# Side-chain replacements in a minibinder against an MFS transporter

The target is an MFS transporter from Enterobacterales.

Target sequence: MSNHWPEPLVNTPVENDRGPVMIQVEYRIREQDRPQFLHTLLMLERARRRDGAYAWGITEHTGDPECIMEWFLVESWAEHLRQHQRVSHADADLQQEALRFHIGPEKPVVHHFLSLDRHQVKH

Starting binder sequence: SEREREIEKALKRLEAAVLKFALGKISRRALEKVIFHAADKLAPSSDEEGAKKRLRRIFRKALKKTDDPKVIKVLEEAYQFLIYVLEGGV

The predicted pose of the binder on its target:
Amino acid sequence: MSNHWPEPLVNTPVENDRGPVMIQVEYRIREQDRPQFLHTLLMLERARRRDGAYAWGITEHTGDPECIMEWFLVESWAEHLRQHQRVSHADADLQQEALRFHIGPEKPVVHHFLSLDRHQVKH
Amino acid sequence: SEREREIEKALKRLEAAVLKFALGKISRRALEKVIFHAADKLAPSSDEEGAKKRLRRIFRKALKKTDDPKVIKVLEEAYQFLIYVLEGGV
């Protein structure tokens, strides 16, 4: 009678690994520094992908030429938490180099967005 | 300062959520929201070493409340992620 349970062993892995997580980093960059900054970000893209990012991009704000946003997607929360385990000294140096271009005094604004799913909707 | 107040609020919220998760009182998804909110607030911290010391205290306290390996793994990964954020990660 109770054999309608379609996936008794996999429901927890789906909840634990539900993705993507979207990360957005907002930089302020002087226009004269754009070419060097973008070169640094392209090297950082490789580090992001090595660490699990499967989509990556950079955008400019339509109303503020100094505002550049880096965005990327990782498959799951668990994968993003483990990102630090793959960061090399060279990758950390790239992050610091990107930060040096940013107009301070505060570090770039970072936002993390979690995917919504049907478990967030009440019936 | 206002920034320091926001960081303190985020750390207090983090401490409560981490403890509740260790005790099985909130879901993993509820914890995830608090972890990422803390990450967003901690990223511009000017007192990196003080924040790291506070994070160590928070997570050690919560880890004492559980023997569940799955809970321990989540808490340890969350701790290491927040340290990485303080060091400039995202």

Every structure and every effect on binding described here is predicted by computation rather than measured.

## Binder helix 2 and the C-terminus

In step 1, the binder replacements Ile35Pro + Val90Glu are predicted to impair binding severely. Originally, Ile35 rests against target Trp77, and the terminal Val90 sits among target Ile23, Val25, Phe72 and Val110. The variant cannot be placed reliably on the target. Proline may distort helix 2, and glutamate would bring charge into a nonpolar pocket.

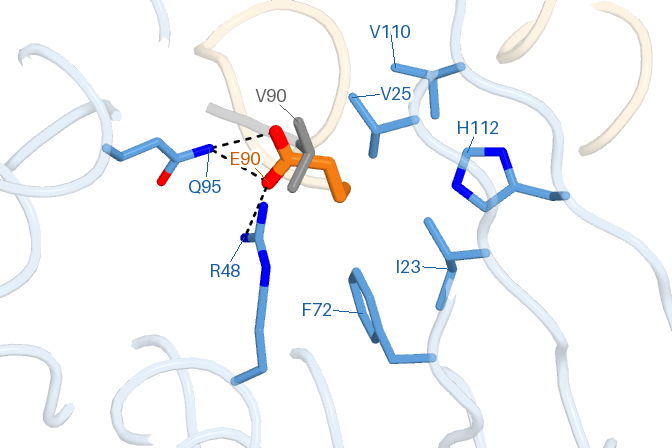
Val90Glu near target Ile23, Val25, Phe72 and Val110, with the old side chain gray, the new one orange and target residues blue. Here and below, any dashes link polar atoms that lie close in one sampled model; the discussion ignores those that don't recur across predictions.

Step 2, Arg3Tyr + Arg28Lys + Phe81Tyr, ranks lower than the starting design. Binder residue 3 still touches target Glu106 but loses its salt bridge, a possible cause. Lys28 keeps target Trp77 and adds Asn16, while the Tyr81 hydroxyl can reach target His112, to which the residue now hydrogen-bonds. These gains evidently do not compensate.

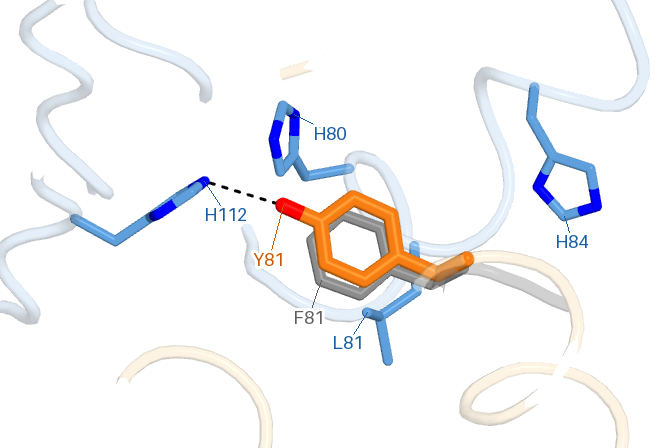
Phe81Tyr with target His80, Leu81, His84 and His112.

With Arg29Lys + Phe36Arg in step 3, the modelled interface deteriorates. Binder Phe36 lies against target Trp77, His80, His112 and Leu114, whereas arginine retains only Trp77, suggesting that this patch prefers an aromatic ring. Lys29 also gives up arginine's contact with target Leu114 and its hydrogen bond to the Ser115 backbone.

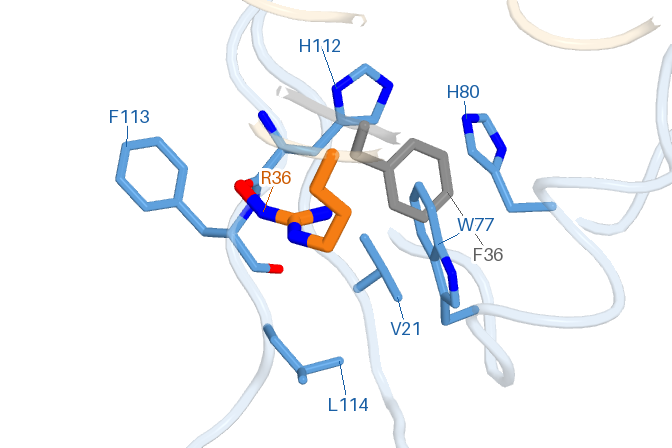
Phe36Arg with target Trp77, His80, His112 and Leu114.

Step 4, Ala39Leu + Tyr84Trp + Gly88Asn, ranks far lower. Binder Tyr84 originally hydrogen-bonds to target Gln83 and Gln95, while Ala39 and Gly88 only graze the target. All three side chains grow, so crowding is plausible, but no dependable arrangement emerges to confirm it.

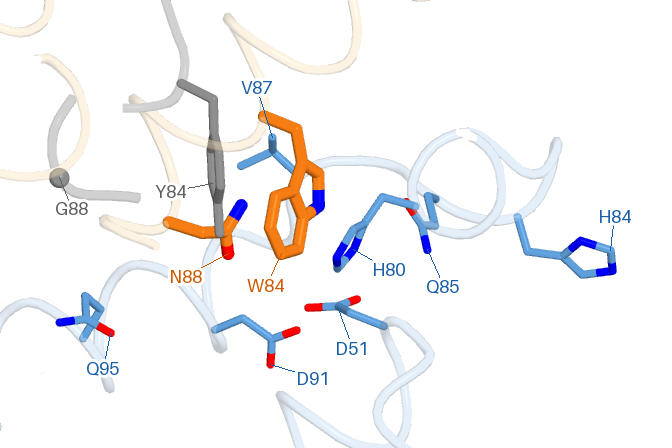
Tyr84Trp + Gly88Asn near target His84, Val87 and Gln95.

In step 5, Arg3Gln + Phe36Val + Val90Pro is predicted to impair binding greatly. The binder's placement becomes uncertain. The replacements remove the charge paired with target Glu106, the ring against target Trp77, and the backbone NH of binder residue 90, any of which could matter. The starting design remains the current lead.

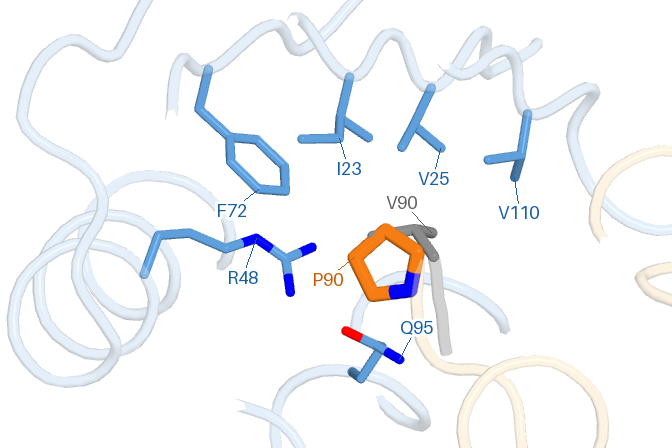
Val90Pro with target Ile23, Val25, Phe72 and Val110.

## The target's Trp77 helix and Lys107 loop

Step 6, Lys33Leu + Glu77Asp + Gln80Gly, is predicted to improve binding and becomes the current lead. Where lysine only brushes target Leu114, Leu33 rests on target Trp77. In helix 4, the shorter Asp77 leaves target Leu81, stays against Arg82 and hydrogen-bonds to Gln85, while Gly80 gives up most contact with target His84. Nonpolar contact with the tryptophan may help, although no replacement is tested alone.

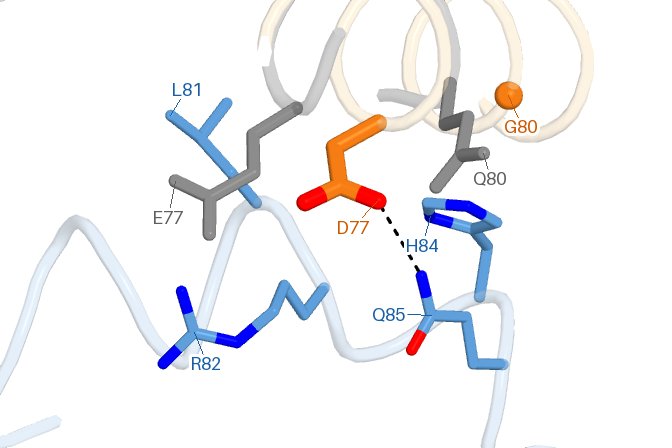
Glu77Asp + Gln80Gly with target Leu81, Arg82, His84 and Gln85.

With Leu33His + Asp40Glu + Phe81Tyr in step 7, the modelled interface deteriorates sharply. Yet His33 still meets target Trp77, Glu40 keeps the hydrogen bonds to target His112, and Tyr81 adds one to target His80. Binder Ala43 and Pro44 lose contacts with target Val110 and Lys107, respectively. The longer glutamate may displace this end of helix 2, but the contacts explain so large a decline poorly.

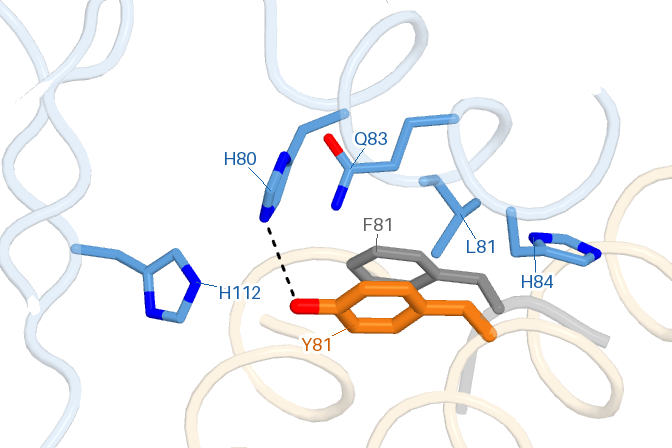
Phe81Tyr beside target His80, Leu81 and His112.

Step 8, Arg3Ile + Pro44Gln, ranks higher, and both replacements are carried forward. Binder Pro44 bonds to target Lys107 only through its backbone. Glutamine, which can donate hydrogen bonds, lies along that lysine and bonds to the backbones of target Lys107 and Pro108. This fuller engagement of the loop plausibly outweighs the salt bridge lost at Ile3, which still touches target Glu106.

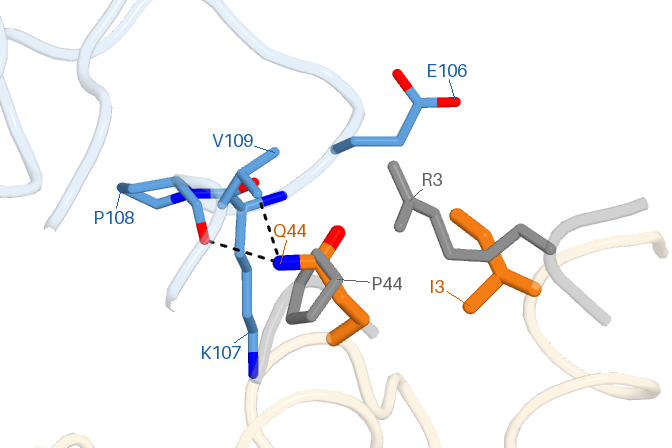
Arg3Ile + Pro44Gln with target Glu106, Lys107, Pro108 and Val109.

## The target's N-terminal segment and strands

In step 9, Arg28Ala + Val74Ala + Val90Ile ranks far lower than the current lead. Binder Arg28 touches target Val14, Glu15 and Trp77; in the variant, the binder shifts and both alanines meet target Trp5. Ile90 keeps target Phe72 and Val110 but loses Ile23, along with its backbone hydrogen bonds to target His80 and His112. Either the truncations or the extra bulk in the pocket could drive the shift.

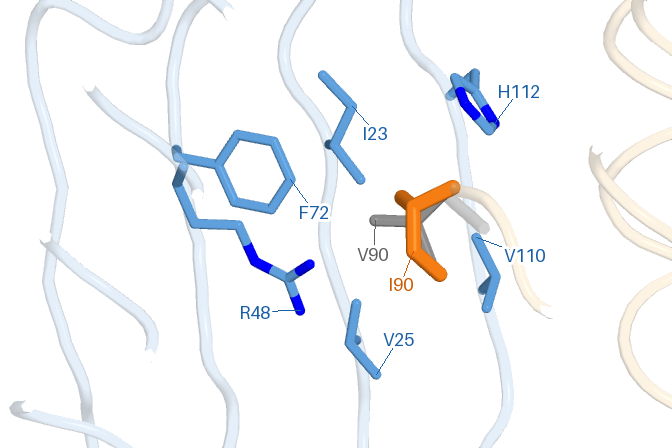
Val90Ile with target Ile23, Phe72, Val110 and His112.

Step 10, Arg28Lys + Asp40Glu, is predicted to impair binding strongly. Lys28 finds no lasting partner, and Glu40 stays against target Val110 and His111 but lacks aspartate's hydrogen bonds to target His112. Both charges are conserved, so side-chain length and shape appear to matter.

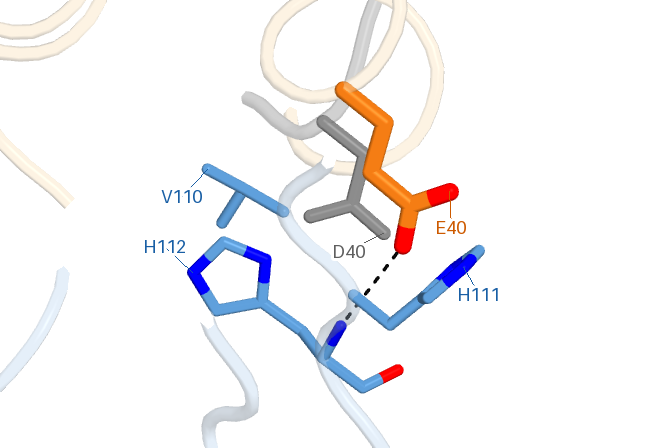
Asp40Glu with target Val110, His111 and His112.

The modelled interface deteriorates in step 11, with Gly24His + Val71Tyr + Val90Gln. Binder residue 24 loses its backbone hydrogen bond to target Asn11, although Tyr71 gains closer contact with target Val14. Gln90 no longer nestles against target Ile23, Phe72 and Val110, consistent with a pocket that disfavors polar side chains.

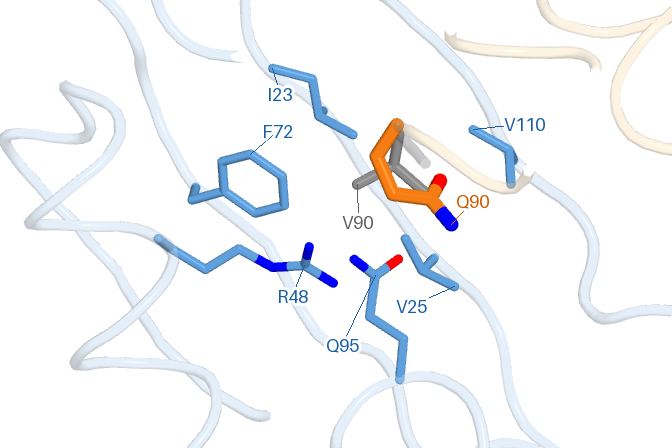
Val90Gln near target Ile23, Val25, Phe72 and Val110.

Step 12, Asp40Tyr + Ser45Phe, ranks far lower. Tyr40 lies against target Val109 and His111 without bonding to His112, and Phe45 loses the backbone hydrogen bond that serine makes to target Lys107. Bulky rings seem to be poor substitutes for these small polar residues.

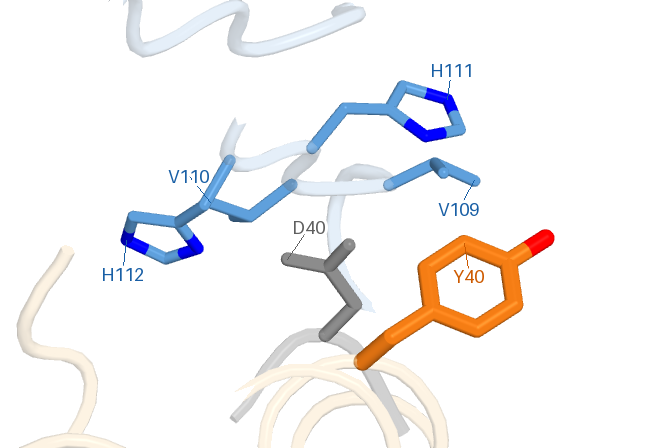
Asp40Tyr with target Val109, Val110, His111 and His112.

## The faces of binder helices 2 and 4

In step 13, Phe36Arg + Tyr84Ile is predicted to impair binding severely. In the current lead, Phe36 spans target Trp77, His80, Leu81, His112 and Leu114, and Tyr84 covers target Gln83, His84 and Val87. The variant yields no trustworthy complex, perhaps because both helices lose a broad aromatic surface.

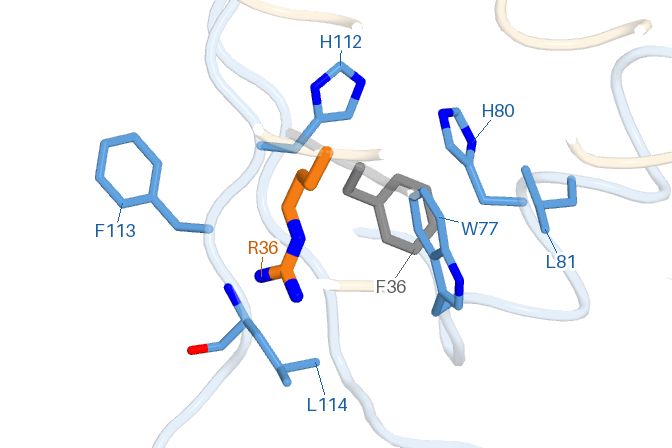
Phe36Arg among target Trp77, His80, Leu81, His112 and Leu114.

With Glu32Ile + Ala43Phe in step 14, the modelled interface improves, and this design becomes the current lead. Ile32 keeps target Trp77 and adds Leu114. Where alanine touches only target Val110, Phe43 also reaches Leu99, Lys107 and Pro108. Binder Phe36 meanwhile trades target Leu114 for Val21. Both replacements extend the nonpolar face of helix 2, and either could account for the gain.

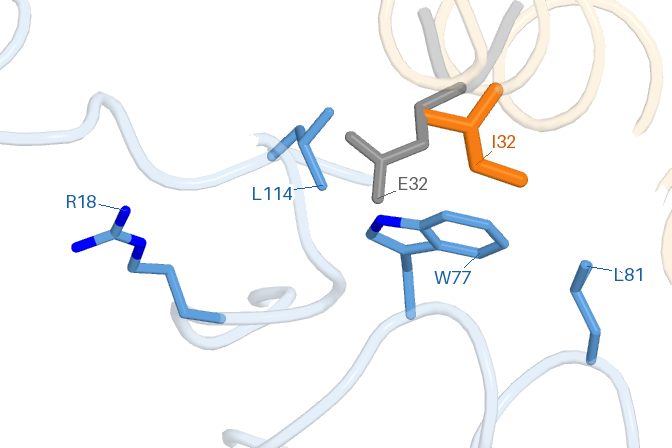
Glu32Ile with target Trp77, Leu81 and Leu114.

Step 15, Lys73Glu + Tyr79Leu, ranks about level with the current lead and is not retained. Glutamate removes a positive charge near target Arg82 but scarcely reaches that residue, suggesting that the repulsion costs little. Binder position 79 has no persistent target contact with either side chain.

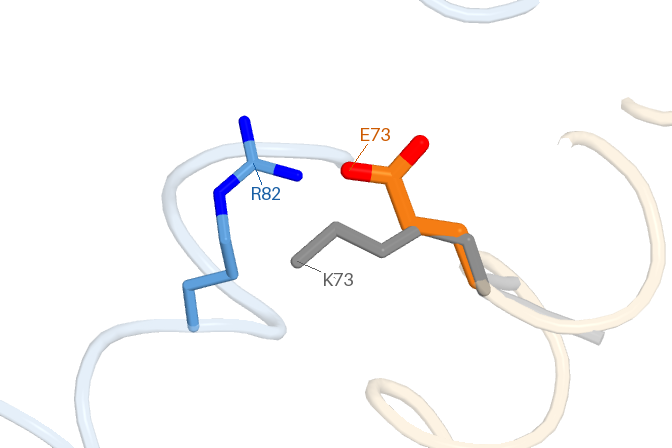
Lys73Glu beside target Arg82.

In step 16, Ile32Met + Phe36Tyr leaves predicted binding essentially unchanged, so the current lead stands. Met32 holds target Trp77 and exchanges Leu114 for Leu81. Tyr36 makes the opposite exchange and adds a hydrogen bond to target His80. Together they cover the same patch, which may explain the tolerance.

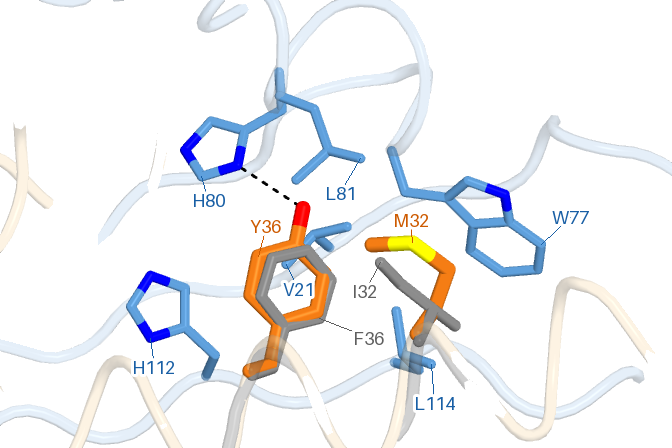
Ile32Met + Phe36Tyr with target Trp77, His80, Leu81 and Leu114.

Step 17, Ile35Trp + Gln44Trp, ranks far lower. Trp35 presses on target Leu81, which isoleucine only grazes. Trp44 keeps the hydrogen bond to the backbone of target Pro108 but not that to Lys107. Binder Ser45 also releases target Lys107, and Phe36 loses target Val21 and Leu81 while regaining Leu114. The large rings may unsettle their neighbors.

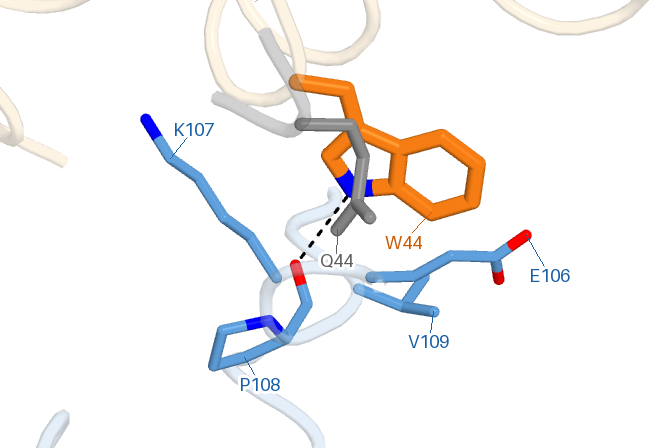
Gln44Trp with target Lys107, Pro108 and Val109.

With Ser45Thr + Glu87Asp in step 18, the modelled interface holds about steady, and neither replacement is kept. Asp87 preserves the hydrogen bond to target Gln96, as suits a bond made by the binder's backbone. Thr45 loses serine's bond to target Lys107, possibly offset by new salt bridges from binder Arg28 and Glu48 to target Asp17 and Lys107, respectively.

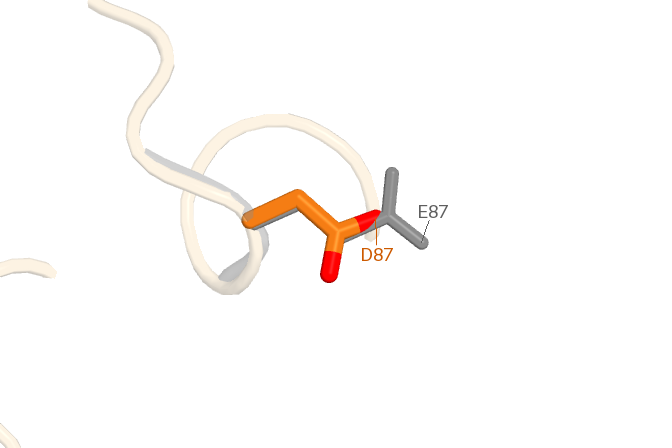
Glu87Asp, with no target residue near enough to be drawn.

Step 19, Arg29Ala + Phe81Glu, is predicted to impair binding greatly. Ala29 loses arginine's contacts with target Leu114 and Ser115. Glu81 retains target Leu81 and hydrogen-bonds to His84, but lacks phenylalanine's contact with target His80. Binder Arg28, Ile32 and Phe36 also shed contacts, suggesting a wider loosening along helix 2.

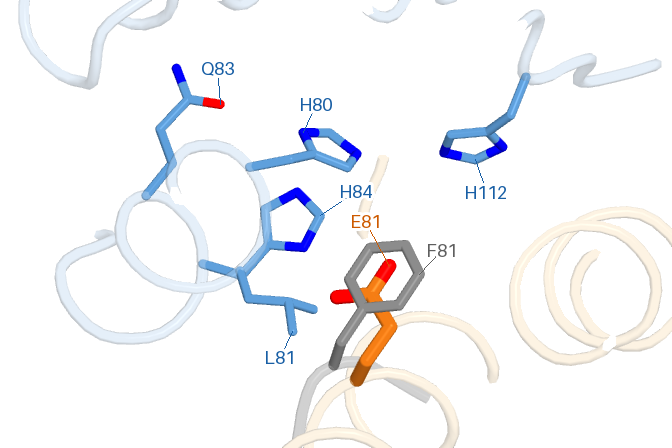
Phe81Glu with target His80, Leu81 and His84.

## The interface as a whole

The best design overall comes from step 14. It carries Arg3Ile + Glu32Ile + Lys33Leu + Ala43Phe + Pro44Gln + Glu77Asp + Gln80Gly, ranks far higher than the starting design, and has a confidently predicted interface.

Final binder sequence: SEIEREIEKALKRLEAAVLKFALGKISRRALILVIFHAADKLFQSSDEEGAKKRLRRIFRKALKKTDDPKVIKVLEDAYGFLIYVLEGGV

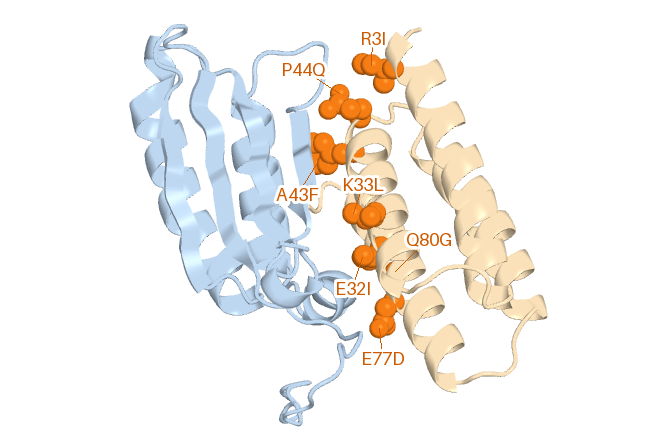
The final complex, with the target pale blue, the binder pale orange and side chains that differ from the start as orange spheres.

The predictions favor a largely nonpolar face on binder helix 2, supported by well-placed hydrogen bonds. Because replacements always come in groups, each positional preference is an inference. An aromatic residue at binder position 36, phenylalanine or tyrosine, suits the patch around target Trp77, His80 and His112. Aliphatic residues at binder positions 32 and 33 together cover target Trp77 and Leu114, and Phe43 extends the face to target Leu99 and Pro108. The favored polar residues are Arg29 for the backbone of target Ser115, Asp40 for target His112, and Gln44 for the backbone of the target's Lys107 loop.

On helix 4, the models favor Phe81 and Tyr84 against the target stretch from His80 to Val87. Beyond that helix, a compact Val90 suits the pocket formed by target Ile23, Phe72 and Val110. Binder positions 73, 79 and 87 appear tolerant of the replacements tried.

The predictions disfavor charge in place of the rings at binder positions 36 and 81, longer side chains at 40, and polar, larger or proline residues at 90. Designs with proline at 35, or tryptophans at 35 and 44, also rank far lower. Conservative replacements deserve caution too, since every design containing Asp40Glu or Phe81Tyr ranks lower, even when it gains a hydrogen bond.